Client: The target is a spore coat protein from Bacillota, with this sequence: MSMNLANSVSLSNKERSLLEDQKSHEAMCIQKYTNYANQARDSQLKQLFLNNASIEQEHLNSINTILQGQVPDTNNKQNTNNINSNMNSSSSSAGSQVSDADMCKDMLMTEKYISGTYDTSIFEFKDTNVRNVLNHIQKEEQQHGESIYKYMESKGLYSIQ

The starting minibinder is: DEAEEYMRRLIRVAEKMGLDPKLSEDDDGNFVLRFYDDGEEVENTIPRNYAKGFLEVYEKLAQ

Here is the predicted structure of the unmutated complex.
């Protein structure tokens, strides 16, 4: 089977190591979003976290494609979350669960960290197409942060003094 | 196509989860997935190349 050389990439050991690091970061992010989605009391927040987790899974899939010597296609429109009505939320949980606000703060910090790791690692790659893929992923991490910020703002959870 | 198959599978998973899913496409060819739960509608616009990731996450949740 012939490989399409226009979409092939050869990675150095350093580049491969950096991608394995980013793969671990993406896996962590998926786990955090899905765990928090299961704990979220507001169903709008649950769906925001699941939407973000689903996009992070595509980030992981893209990184795996690069690790296999291919350049994935990332040209598409951004995912959006729309809530057309308020849901009456009833929390069934009592005890020491993480609050929805604390989950948001944690994920904002997580997205900021991950975006920073992409920012520094991108400079270490030779292939322009790989750099563009990683930059596209980094943009989506920033967009996840924006969606969380806007959610917090809409619910009055974000303290701006 | 593969994206349509991923979305058909996602619909089946969401039905199993009780989310009452509805699937359509927008003018740009993106999937528009709506869930309904107790009168609340959640809408996701899913570009075709993201369909697999959405399926993978929801399949894990349904386990």
């Amino acid at each position: 089977m012939s490989m399409n050389l226009a979409n092939s990439v050869s990675l150095s050991n350093k580049e491969r190591s950096l991608l394995e690091d980013q793969k671990s970061h993406e896996a962590m992010c998926i786990q955090k979003y899905t765990n928090y989605a299961n704990q979220a009391r507001d169903s709008q927040l649950k769906q925001l976290f699941l939407n973000n987790a689903s996009i992070e899974q595509e980030h992981l899939n893209s990184i795996n494609t690069i690790l296999q010597g291919q350049v994935p296609d990332t040209n598409n429109k951004q995912n959006t979350n729309n809530i057309n009505s308020n849901m009456n939320s009833s929390s069934s949980s009592a005890g020491s669960q993480v609050s929805d606000a604390d989950m948001c703060k944690d994920m904002l910090m997580t997205e900021k960290y991950i975006s920073g790791t992409y920012d520094t690692s991108i400079f270490e790659f030779k292939d322009t197409n790989v750099r563009n893929v990683l930059n596209h992923i980094q943009k989506e991490e920033q967009q996840h942060g924006e969606s969380i910020y806007k959610y917090m703002e809409s619910k009055g959870l974000y303290s701006i003094q | 196509d593969e994206a349509e198959e991923y979305m058909r599978r996602l619909i089946r998973v969401a039905e199993k989860m009780g989310l009452d899913p509805k699937l359509s496409e927008d003018d740009d060819g993106n999937f528009v997935l709506r869930f309904y739960d107790d009168g609340e509608e959640v809408e996701n616009t899913i570009p075709r190349n993201y369909a697999k990731g959405f399926l993978e996450v929801y399949e894990k949740l349904a386990q």

Consultant: All the structures and binding effects here are computed, and none has been measured.

Client: What does F54M do? The binder's F54, in its second helix, rests against target N51, S54 and N79.

Consultant: It is predicted to impair binding severely. The mutant has no reliable placement on the target, perhaps because flexible methionine cannot replace a flat, rigid ring.

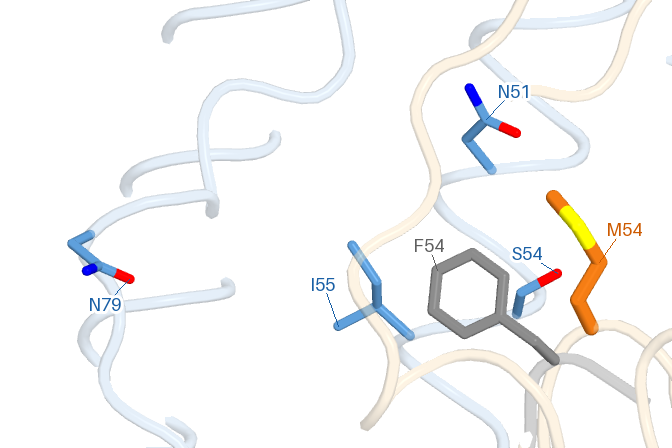
F54M beside target N51, S54, I55 and N79, with the old side chain gray, the new one orange and target residues blue. Each close-up shows one of several predicted models, with close polar atoms joined by dashes; only those that persist from model to model count as bonds in the text.

Client: Next is E43W, in the binder's third strand. E43 pairs backbone to backbone with target N82 and makes another hydrogen bond to it.

Consultant: Predicted binding falls sharply, and the docking becomes uncertain. Tryptophan may be too bulky for this polar strand edge.

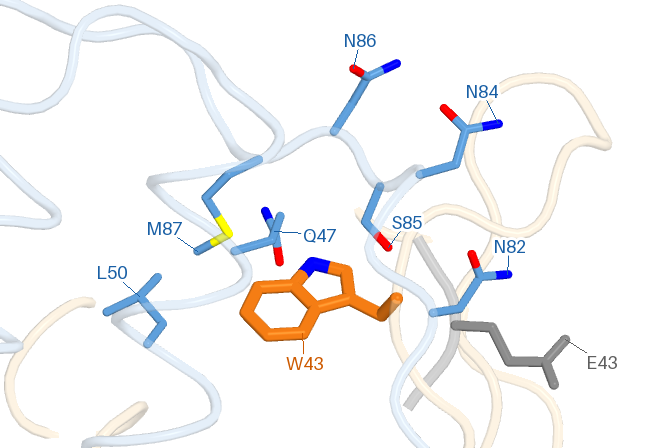
E43W with target Q47, N82, N84 and N86.

Client: And E56G? This second-helix glutamate lies against target Q57 and hydrogen-bonds to N61.

Consultant: Binding is predicted to suffer greatly, with no trustworthy pose. Glycine has no side chain for either contact and may also loosen the helix.

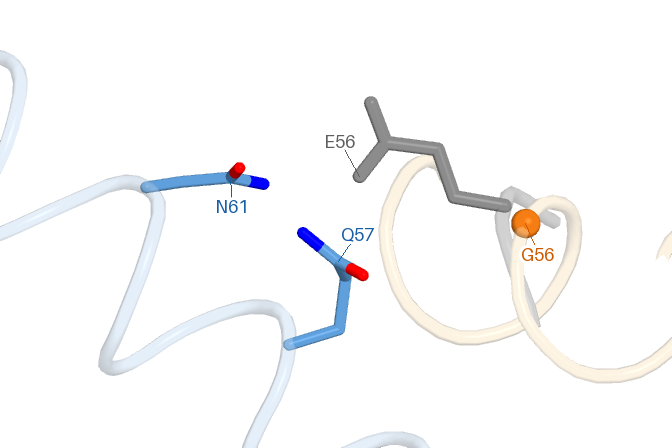
E56G near target Q57 and N61.

Client: What about D37E, in the binder's second strand? D37 has no consistent target partner.

Consultant: Predicted binding is essentially unchanged. The glutamate finds no lasting partner either, and binder E43 loses a hydrogen bond to target N82. Keeping the charge probably makes this a mild substitution. The parent stays.

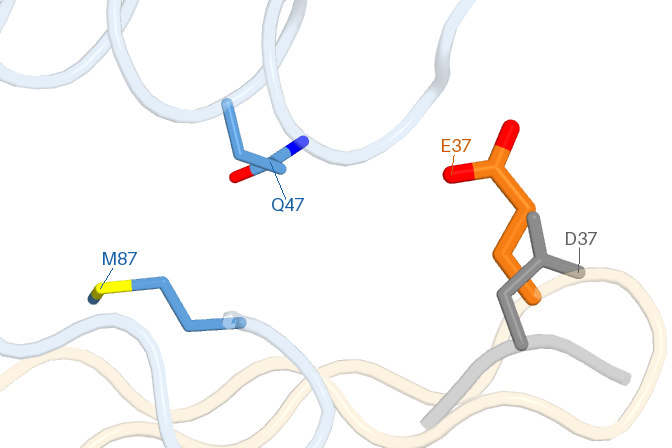
D37E near target Q47 and M87.

Client: How does Y50L fare? Binder Y50, in the second helix, nestles against target I55, E58 and E140 and hydrogen-bonds to H136 and E140.

Consultant: It is predicted to impair binding heavily, leaving no dependable pose. Leucine lacks both the ring and the hydroxyl, and this partly polar site probably uses both.

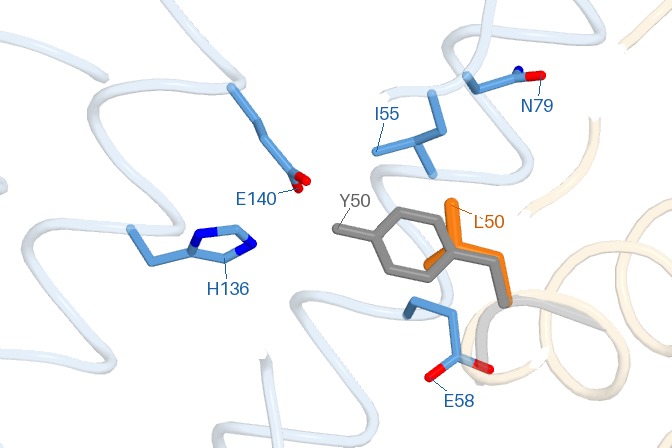
Y50L laid onto the parent's pose, with target I55, E58, H136 and E140.

Client: And Y58V, farther along that helix? The tyrosine hydrogen-bonds to target Q47 and leans on L50.

Consultant: A large loss of binding is predicted, and the complex is poorly defined. Valine is probably too short to reach these partners, and it suits helices less well.

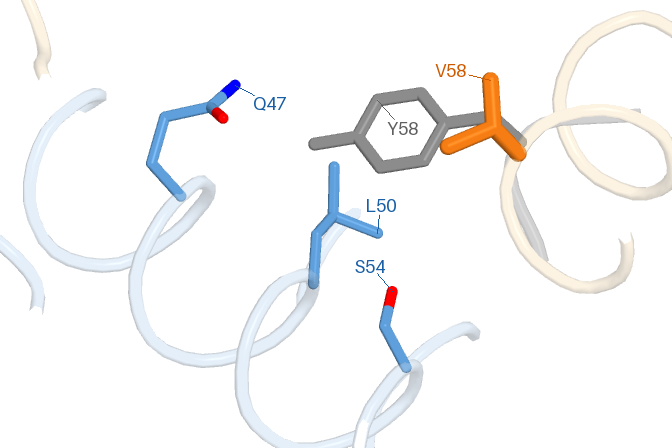
Y58V laid onto the parent's pose, with target Q47, L50 and S54.

Client: What about E56A, at the glutamate that meets target Q57 and N61?

Consultant: This is predicted to impair binding greatly, again without a reliable pose. Alanine favors helices, so the loss shared with glycine points to the glutamate's reach and hydrogen bonding.

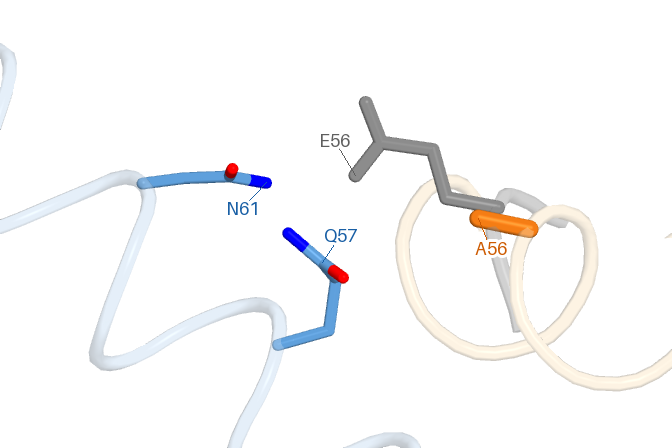
E56A near target Q57 and N61.

Client: What does E43D do to the strand residue bonded to target N82?

Consultant: Predicted binding is clearly weaker, and the placement is uncertain. Charge alone seems insufficient: aspartate is shorter and less comfortable in a strand.

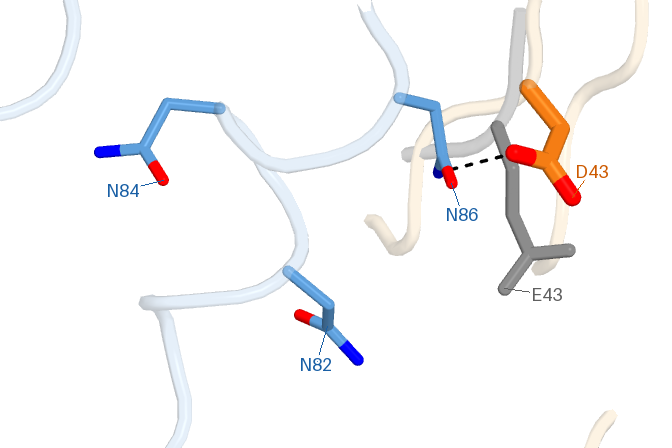
E43D with target N82, N84 and N86.

Client: Next is V42F. Binder V42, in the third strand, touches target Q47 and I83.

Consultant: It is predicted to improve binding greatly, and this mutant becomes the parent. The ring lies against target S43, Q44 and Q47, probably covering surface that valine cannot reach.

The interface shifts too. Binder D37 gains a salt bridge to target K46, and binder K60 a hydrogen bond to target Q57. Binder E43 loses its bond to target N82, while binder P47 and N49 lose packing against target N79 and N76, respectively.

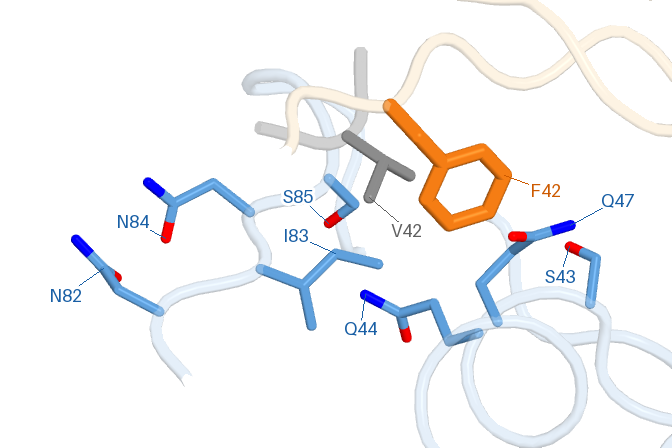
V42F among target S43, Q44, Q47 and I83.

Client: And F42L, replacing that ring against target S43, Q44 and Q47?

Consultant: Predicted binding drops steeply. Leucine keeps only Q47, and the binder also loses hydrogen bonds to target Q47 and H136 and packing against I55. Given valine's result too, a broad ring seems to matter more than hydrophobicity alone.

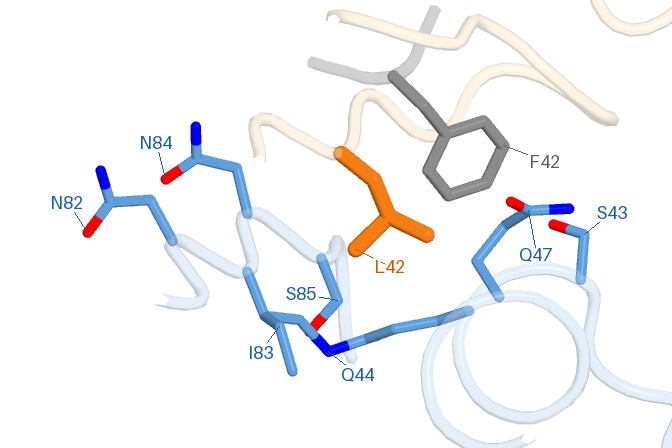
F42L among target S43, Q44, Q47 and I83.

Client: What about G53A, in the binder's second helix? The glycine's backbone hydrogen-bonds to target E58.

Consultant: It is predicted to impair binding substantially. Alanine presses against target Q57 and E58, and the hydrogen bond is gone. Even a methyl group may hold the helices too far apart.

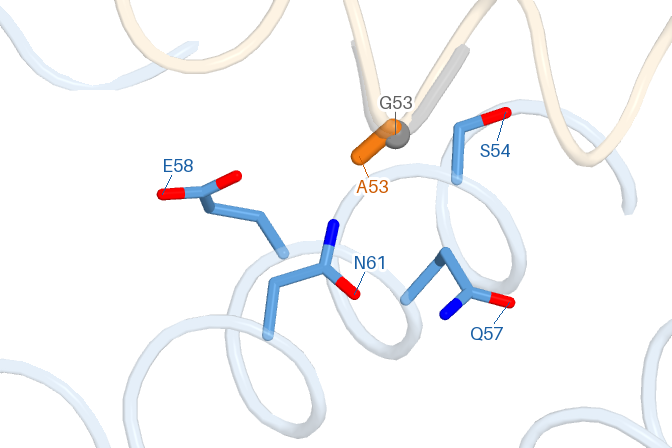
G53A near target S54, Q57, E58 and N61.

Client: And E41P, in the third strand? Binder E41 only grazes target N84 and N86.

Consultant: The prediction is a clear loss of binding. Proline makes no lasting contact, although binder Y50 gains packing against target K77 and binder Y58 a hydrogen bond to target Q47. Lacking a backbone NH, proline may disturb strand pairing.

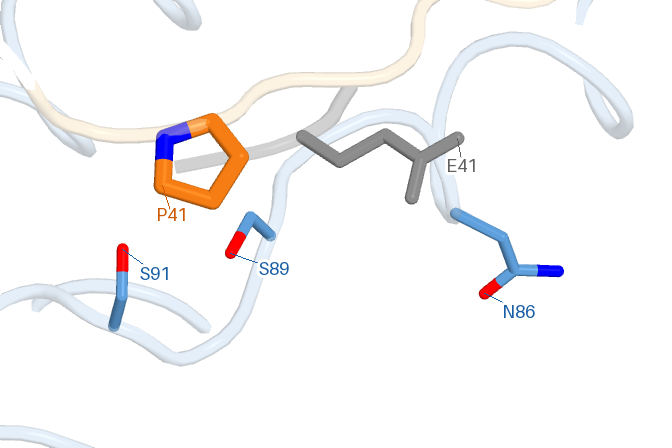
E41P near target N86, S89 and S91.

Client: How about E43T? In this parent, binder E43 pairs its backbone with target N84.

Consultant: Binding is predicted to weaken markedly. Threonine loses that pairing and just brushes target N82, while binder E56 gains a hydrogen bond to target Q57. Threonine usually suits strands, so why the pairing goes is unclear.

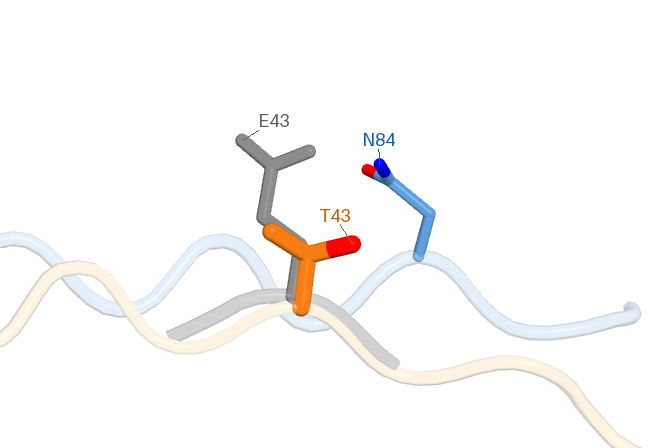
E43T beside target N84.

Client: What does Y58S do? Binder Y58 now makes only glancing contact with target Q47 and S54.

Consultant: It is predicted to impair binding severely, with no credible pose. Such light contacts don't explain that. Since valine is also disfavored, the ring may support the binder's own fold.

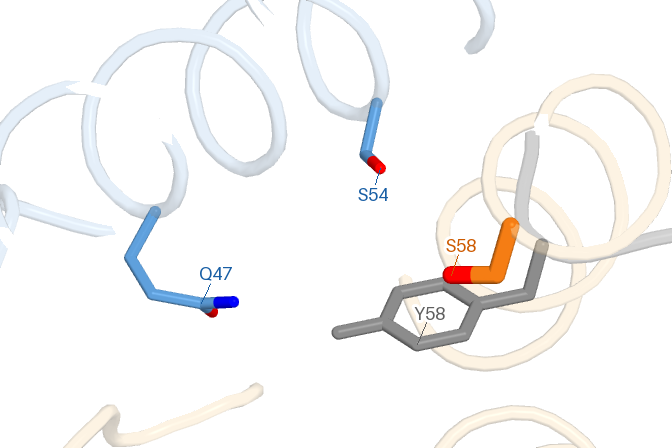
Y58S near target Q47 and S54.

Client: And F54N? The binder's ring now sits against target N51, S54 and I55.

Consultant: Predicted binding is far weaker, and no pose is convincing. Asparagine offers hydrogen bonds but, like methionine, lacks the flat aromatic surface this site seems to need.

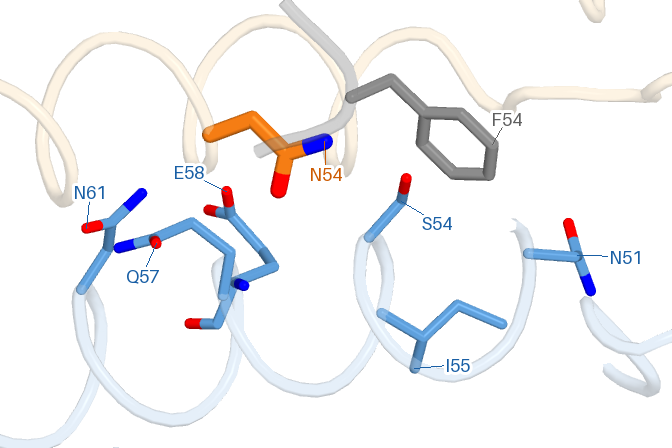
F54N laid onto the parent's pose, with target N51, S54 and I55.

Client: What about N49I, in the second helix? Binder N49 skims target E58, D73, T74 and N75.

Consultant: A large decline in binding is predicted. Isoleucine only brushes target E58. Binder N44 gains a hydrogen bond to target N51, but binder Y50 loses its bond to target H136 and packing against E140, and binder F54 leaves target I55. The branched side chain may unsettle these neighboring aromatics.

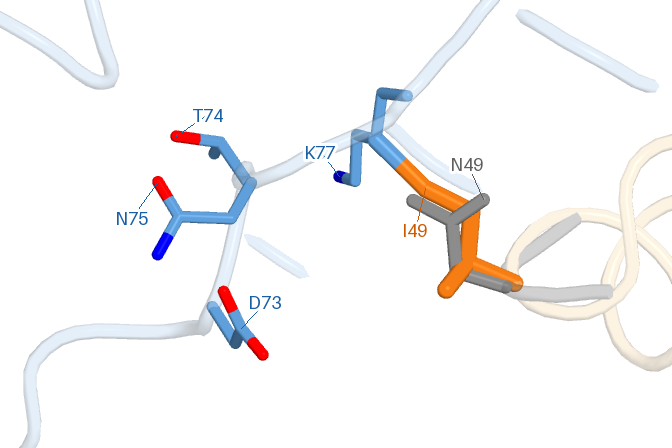
N49I near target D73, T74, N75 and K77.

Client: And F54Y, at the ring touching target N51, S54 and I55?

Consultant: It is predicted to improve binding clearly, and it is carried forward. Tyrosine keeps that packing and adds hydrogen bonds to target N51 and N82, probably tying the target's helix and strand together.

Binder T45 now pairs its backbone with target N82, binder N44 bonds to target N51, and binder D37 rests against target K46. Binder K60 loses its bond to target Q57.

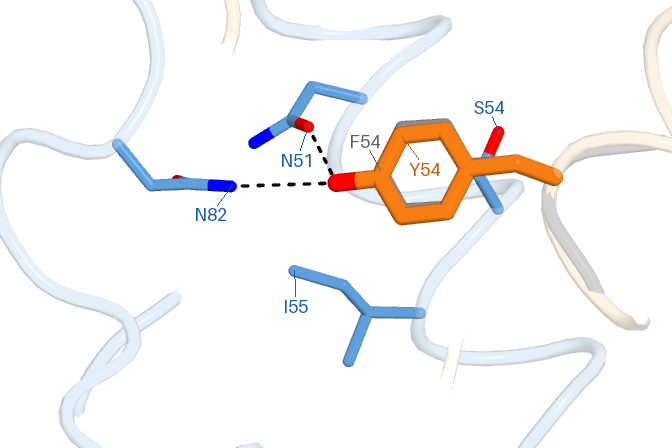
F54Y with target N51, S54, I55 and N82.

Client: Which design is best overall?

Consultant: V42F/F54Y, which has a confidently modelled interface and is predicted to bind far better than the start: DEAEEYMRRLIRVAEKMGLDPKLSEDDDGNFVLRFYDDGEEFENTIPRNYAKGYLEVYEKLAQ

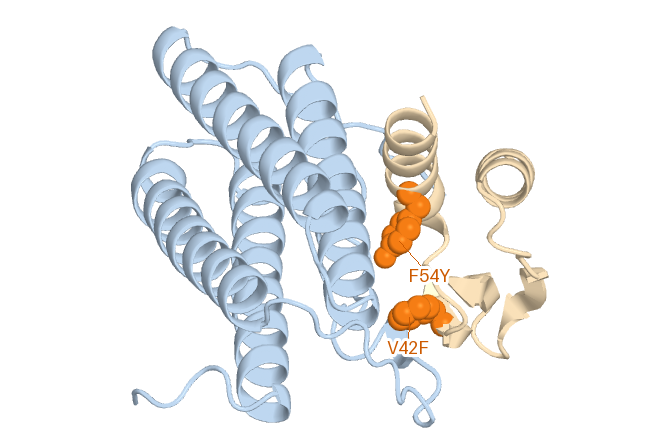
The final complex, with the target pale blue, the binder pale orange and the substituted side chains as orange spheres.

Client: What does this target want from a binder?

Consultant: The predictions favor a strand and a helix working together. Binder E41, E43 and T45 pair their backbones with target N86, N84 and N82, and phenylalanine at 42 covers target S43, Q44, Q47, I83 and S85.

On the binder's helix, they favor tyrosine at 50 for target H136 and E140, and at 54 for target N51, I55 and N82. Glycine at 53 allows a close approach to target E58, and glutamate at 56 reaches target N61. Binder N49 and Y58 are worth keeping despite their light contacts.

They disfavor non-aromatic replacements for the rings, shortening at 56, even a methyl at 53, isoleucine at 49, proline at 41, and tryptophan, aspartate or threonine at 43.